Biochemist: The target is the ATP-binding domain of RRP3, an rRNA helicase from Lodderomyces elongisporus.

Target sequence: IPHALQGKDIVGIAETGSGKTAAFAIPILQTLYTAAQPYYALVLAPTRELAFQIKETFDALGSSMGLRSVCIIGGMSMMEQARDLMRKPHVIIATPGRLIDHLEHTKGFSLKKLQYLVMDEVDRMIDLDYAKAIDQILKQIPSHQRITYLYTATMSREIEKFKRSLNSPVQVE

Starting minibinder, 73 residues: SFLEALARGEISFEEFAEALKQLFKERVGGHGPPPPPDILEDMARALWKKYSPKELAEAFRILDEILRILYPN

A model of the two together, with the target as the first chain:
């Protein structure tokens, strides 16, 4: 566990780009290599397609270290996803609605020790009416000792609300 | 600059991998054990196979900013 993490969160204002995924994945994977633990990182994405792309990137970068990741997305079997979650993945990539379904109904996993949260394309998640689901997810994870990355192409009043709930966020472009 | 040359495809894999290792040494060094060079080499190779030169430059730029925030000095 890195002692040097300062508890600061990140707000990234950036256009959608595939390089962004690799950039946030690498630091997470580096710390997992030294102290692997299940349910270490959660990435929230607005769509199934982006969630799959993020999982593909994590898998490609983490293949040599035995990374286990799972997509938790709508339109797929709840039972298969519950089974995947029970296998103790290191990284969960999810759409907010389906993750809430599992938090409410699926035993055998917990986000109480989560170290990294990434919210990718938050403006799109808000456009899809996920703001309440995101709020519910935030209540299920620890507020201390967690690093949050929030990425959005546009800033709005709703996103400013999420930004204000972060721990001394540093804004980057 | 390095990022502009990387985006134009003028940087070799060996130069890219060394730049990635140096970035971690500069940003993470002094905050704990340095990342293993062989793990960073494997990540560099995965990035190289997966992404275009422009995408590599974007990834490197954003990674540098993230590491600066995580490991300030």

What is the site?

Structural biologist: A largely hydrophobic surface of helices and strands, bordered by loops. Structures and binding outcomes here are all computed, not measured. Each round is compared with the parent sequence, the best design so far, which changes only when predicted binding improves.

Biochemist: How does the binder's p.Glu65Ser variant compare with the parent sequence?

Structural biologist: It is predicted to bind about equally. Either side chain in helix 4 only grazes target Val172, so the charge seems dispensable.

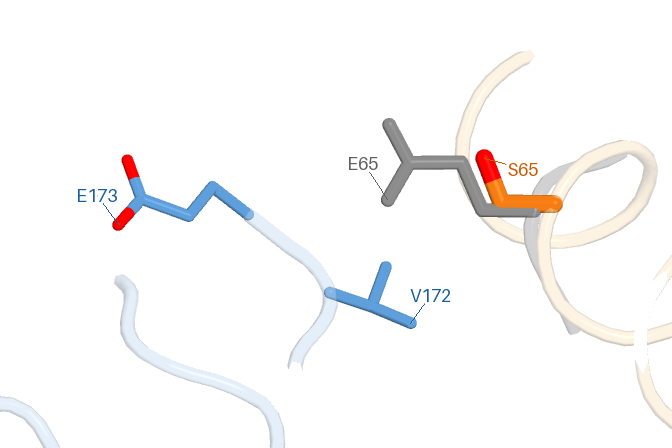
p.Glu65Ser near target Val172 and Glu173, with the old side chain gray, the new orange and target residues blue. These views use one predicted model apiece and draw its polar contacts as dashes; a bond that most other predictions lack is treated as absent in the text.

Biochemist: Is p.Leu47Phe with p.Leu70Ala stronger or weaker?

Structural biologist: Far weaker by prediction, with no reliable placement. Leu47 in helix 3 lay against target Ile26 and Leu61, and Leu70 in helix 4 against target Leu5, Ile147 and Tyr149. Phenylalanine might crowd one patch, or alanine underfill the other.

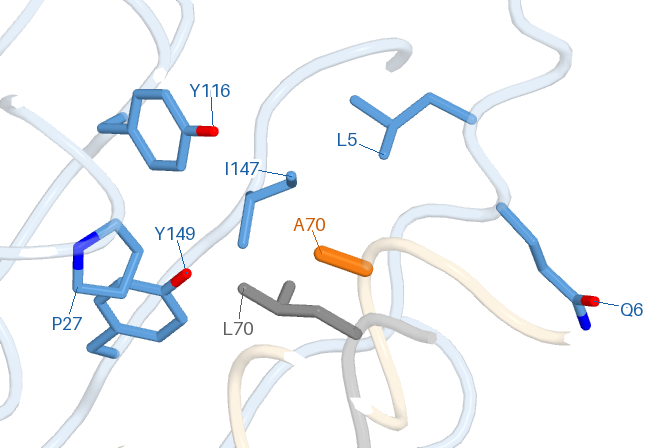
p.Leu70Ala with target Leu5, Ile147 and Tyr149.

Biochemist: Your call on p.Ile66Leu: keep, cut or indifferent?

Structural biologist: Indifferent; predicted binding is flat. Leucine in helix 4 retains target Ile10, Ala23 and Phe24 but loses Pro27 and Tyr149. Binder Leu70 picks up that proline, perhaps compensating.

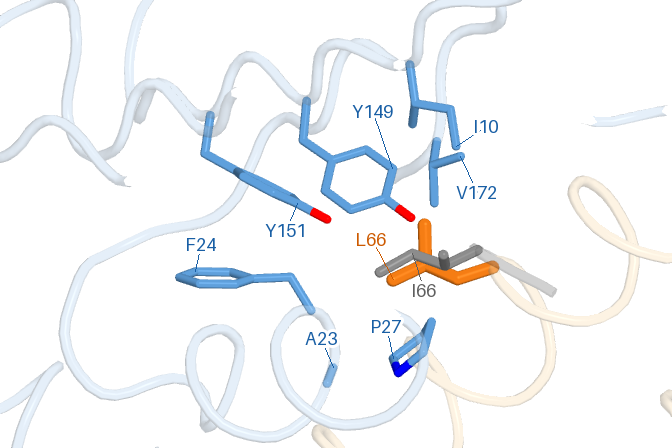
p.Ile66Leu among target Ile10, Ala23, Phe24, Pro27 and Tyr149.

Biochemist: Describe how p.Ala59Leu binds.

Structural biologist: Much like the parent sequence, in the prediction. This helix 4 position moves from target Gly19 to Ala22, while binder Ile62, Leu63 and Ile66 each shed a contact. The bulk seems merely to rearrange the fit.

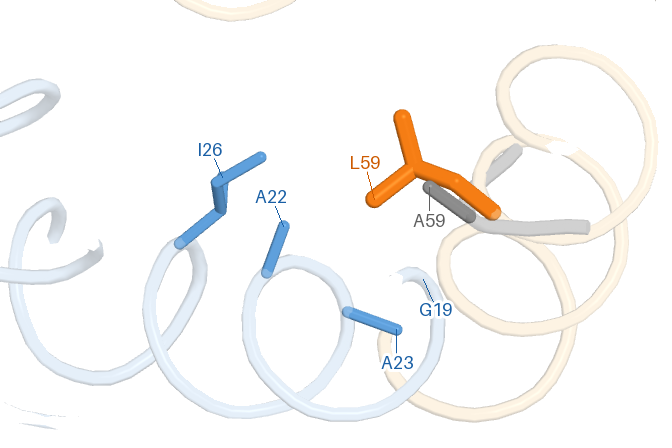
p.Ala59Leu beside target Gly19, Ala22 and Ala23.

Biochemist: Stronger or weaker with p.Ile69Arg?

Structural biologist: Predicted weaker. Isoleucine, late in helix 4, touches target strand residues Ile10 and Val170; arginine holds only Val170. A long, charged chain probably suits that greasy patch poorly.

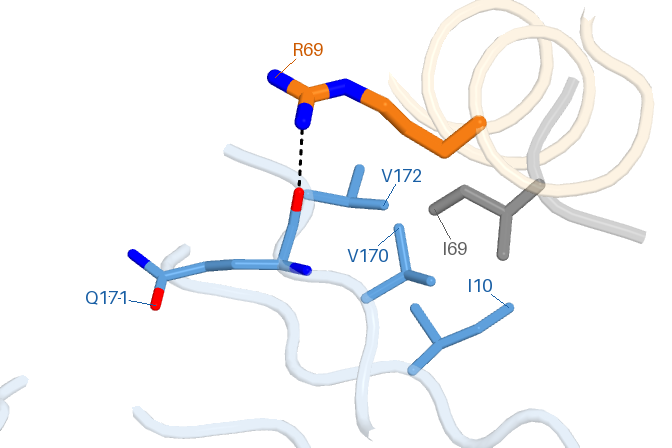
p.Ile69Arg near target Ile10 and Val170.

Biochemist: Keep or cut p.Leu47Lys?

Structural biologist: Cut; predicted binding worsens sharply, and the binder's position becomes uncertain. Burying a charge against target Ile26 and Leu61, where leucine sat, is probably costly.

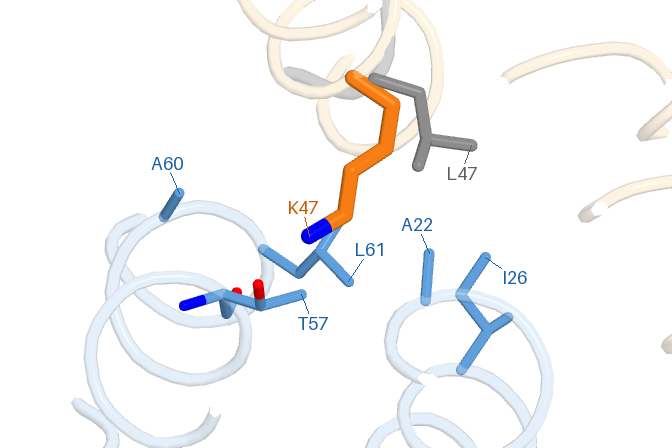
p.Leu47Lys laid onto the earlier design's pose, near target Ile26 and Leu61.

Biochemist: How does p.Gly32Ile fare?

Structural biologist: It is predicted to bind more tightly and becomes the parent sequence. The loop glycine had no stable contact. Isoleucine brushes target Gln30 and Thr31, and binder Val28 now meets that glutamine. Restricting a flexible loop may help.

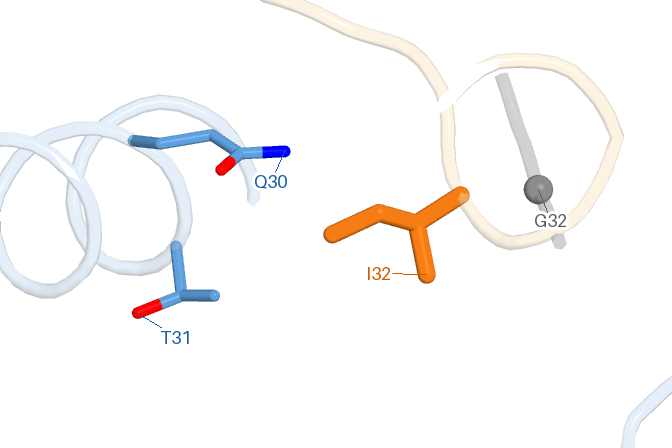
p.Gly32Ile beside target Gln30 and Thr31.

Biochemist: Is p.Ala59Leu with p.Tyr71Leu stronger or weaker?

Structural biologist: Much weaker, as modelled. Leu59 trades target Gly19 for Ala22 and Ala23, while position 71, in the tail, still touches target Leu5. Binder Asp42 loses its hydrogen bond to target Ser64. Leu59 alone was neutral earlier, which casts suspicion on removing the tyrosine, though the combination could matter.

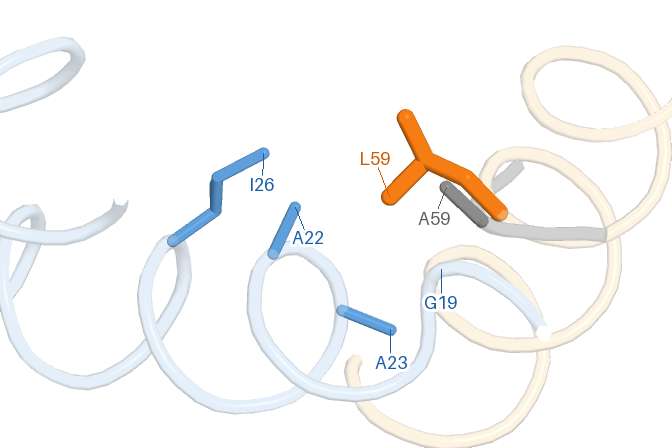
p.Ala59Leu with target Gly19, Ala22, Ala23 and Ile26.

Biochemist: Your call on p.Pro33Met with p.Ile69Phe?

Structural biologist: Cut; predicted binding worsens. Loop position 33 skims target Gln30 and Thr34 either way. Phe69 keeps target Val170 but exchanges Ile10 for Val172. Losing Ile10 echoes the arginine variant, but removing proline could also loosen the loop.

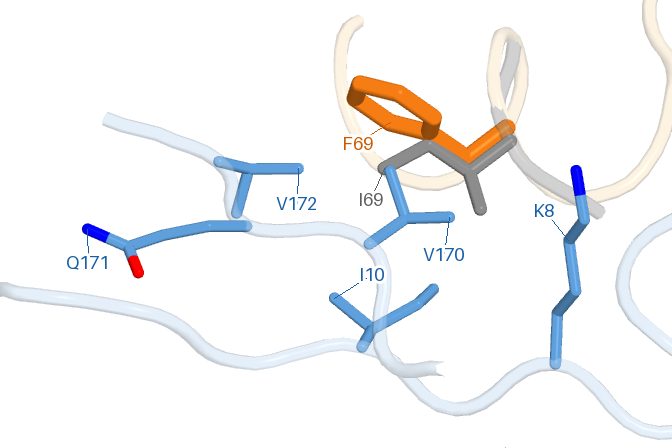
p.Ile69Phe near target Ile10, Val170 and Val172.

Biochemist: How does p.Pro33Leu with p.Tyr71Asn compare?

Structural biologist: It is expected to bind far more weakly. Leu33 has the same faint contacts as proline, but small, polar Asn71 gives up the tyrosine's hold on target Leu5. Binder Val28 also leaves target Gln30. Either swap could be responsible.

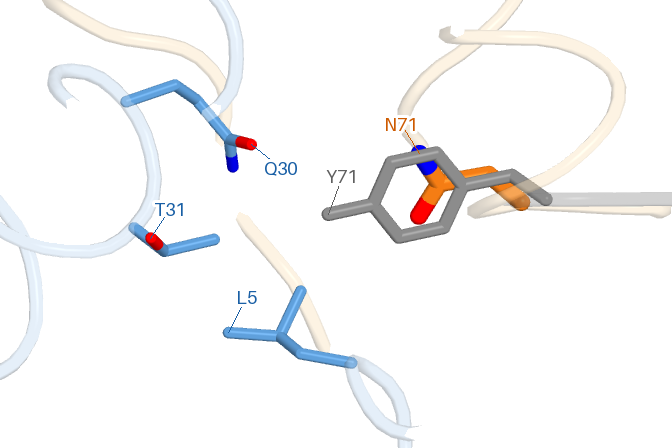
p.Tyr71Asn with target Leu5, Gln30 and Thr31.

Biochemist: Stronger or weaker with p.Gly30Pro and p.Leu70Gln?

Structural biologist: Predicted stronger, so both enter the parent sequence. Position 30 in helix 2 has no lasting contact before or after, though proline could stiffen the backbone. Leu70 touched only target Ile147 by this stage; glutamine adds Gly7, Tyr149 and a hydrogen bond to the Lys8 backbone. An amide plausibly suits this edge, where loop backbone is accessible, but neither swap is isolated.

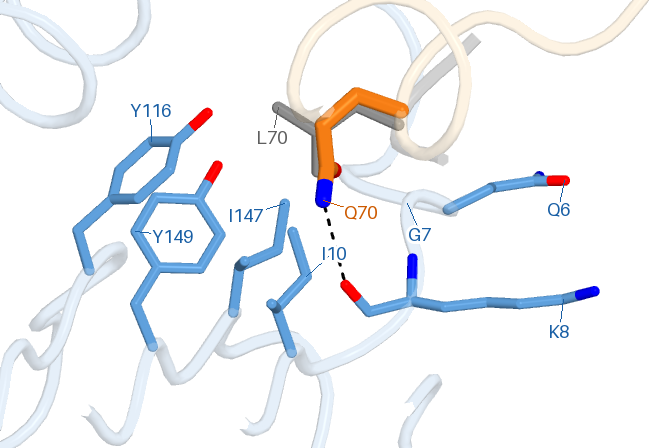
p.Leu70Gln among target Gly7, Lys8, Ile147 and Tyr149.

Biochemist: Keep or cut p.Phe24Met with p.Pro35Asn?

Structural biologist: Keep both; predicted binding improves, giving a new parent sequence. Met24 in helix 2 preserves contacts with target Ile26 and Gln30. In the loop, Pro35 simply rested on that glutamine. Asn35, which unlike proline can donate hydrogen bonds, forms two with it and also touches target Tyr33. Binder Pro33 adds a backbone bond to the same glutamine. This network may explain the gain, although methionine could contribute.

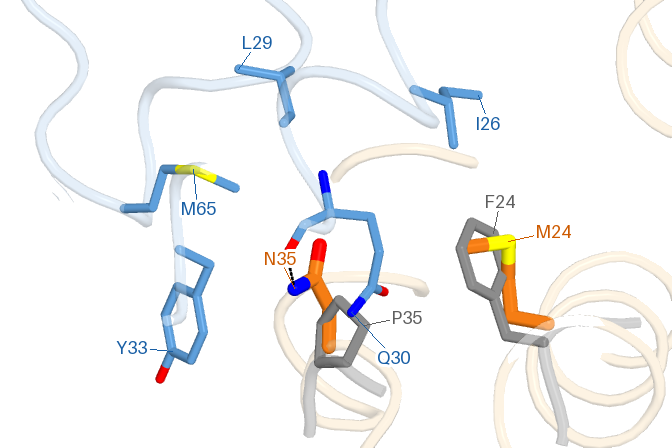
p.Pro35Asn and p.Phe24Met around target Ile26, Gln30 and Tyr33.

Biochemist: Describe the binding of p.Leu63Met with p.Tyr71Ile.

Structural biologist: Far weaker than the parent sequence, by prediction. Met63 in helix 4 retains target Ala23, Ile26 and Pro27. Tyr71 now only skims target Gln30 and Thr31, and isoleucine loses even that. These contacts hardly explain such a drop, but replacing the tyrosine again accompanies one.

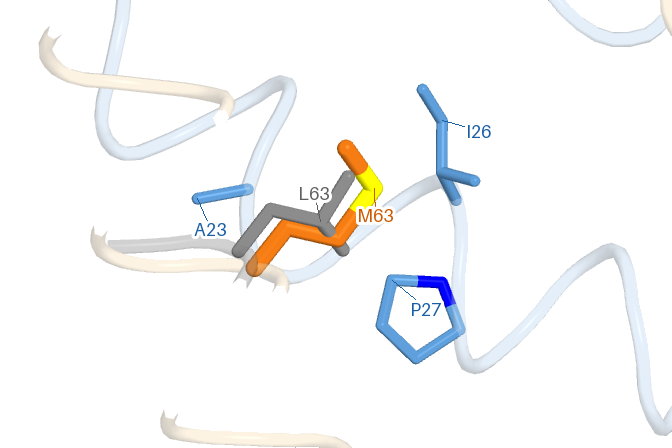
p.Leu63Met against target Ala23, Ile26 and Pro27.

Biochemist: Is p.Tyr51Met with p.Ile69Leu stronger or weaker?

Structural biologist: Neither; it is predicted about on par. Loop position 51 shifts from target Ala22 to Ser18. Leu69 keeps both target Ile10 and Val170, consistent with a preference for a medium aliphatic chain.

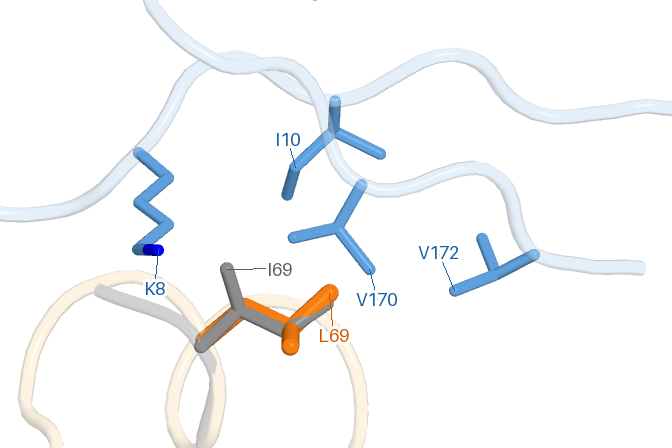
p.Ile69Leu beside target Ile10 and Val170.

Biochemist: And your call on p.Met24Arg with p.Ile62Met?

Structural biologist: Cut; predicted binding worsens. Arg24 retains target Gln30 but loses Ile26, and Met62 in helix 4 retains target Lys20 but loses Ala23. The backbones of binder Pro33 and Asn35 also release target Gln30. Both hydrophobic and polar losses could count, and the swaps cannot be separated.

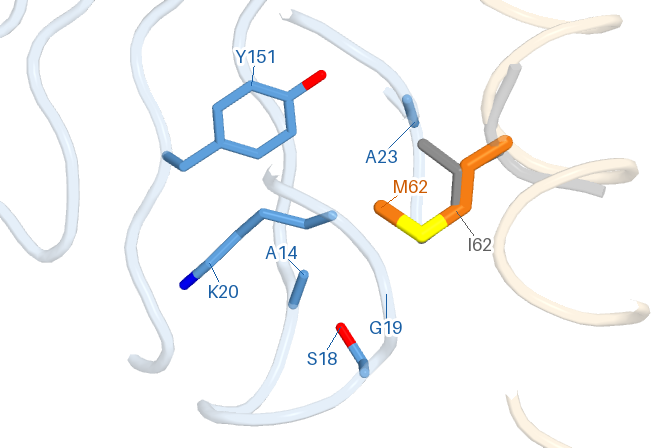
p.Ile62Met near target Lys20 and Ala23.

Biochemist: Which design is best overall?

Structural biologist: The one carrying p.Phe24Met, p.Gly30Pro, p.Gly32Ile, p.Pro35Asn and p.Leu70Gln. It is predicted to bind far better than the start, with a confidently modelled interface.

Final sequence: SFLEALARGEISFEEFAEALKQLMKERVGPHIPPNPPDILEDMARALWKKYSPKELAEAFRILDEILRIQYPN

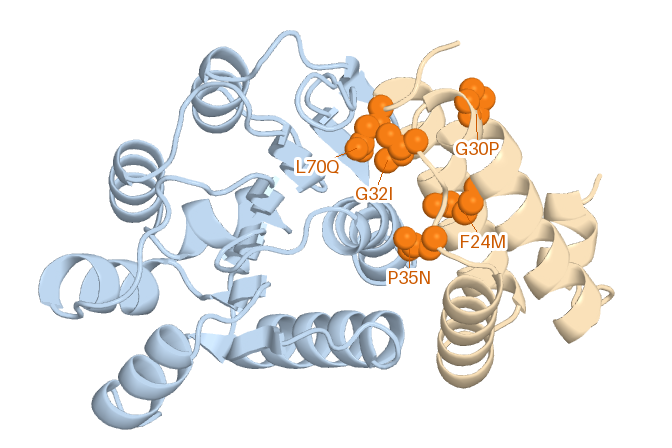
The final complex, target pale blue and binder pale orange, with side chains that differ from the start as orange spheres.

Biochemist: So what does this target want from a binder?

Structural biologist: The predictions favor an aliphatic core: binder Met43 and Leu47 against target Leu61, Ile62 and Leu63 against target Ala23, and isoleucine or leucine at binder positions 66 and 69, covering target Ile10.

Around that core, they favor Ile32 in the loop and polar partners: binder Asn35 for target Gln30, Asp42 for target Ser64, and Lys50 in a salt bridge with target Glu56. Binder Gln70 also fits, though its hydrogen bond is absent from the final model. Both it and Asn35 arrived with a second swap, so their credit is shared.

Avoid positive charge at binder positions 47 and 69, and be wary of aromatic rings there or arginine at 24. Keep binder Tyr71: every variant replacing it is predicted far weaker, although each carries another swap too.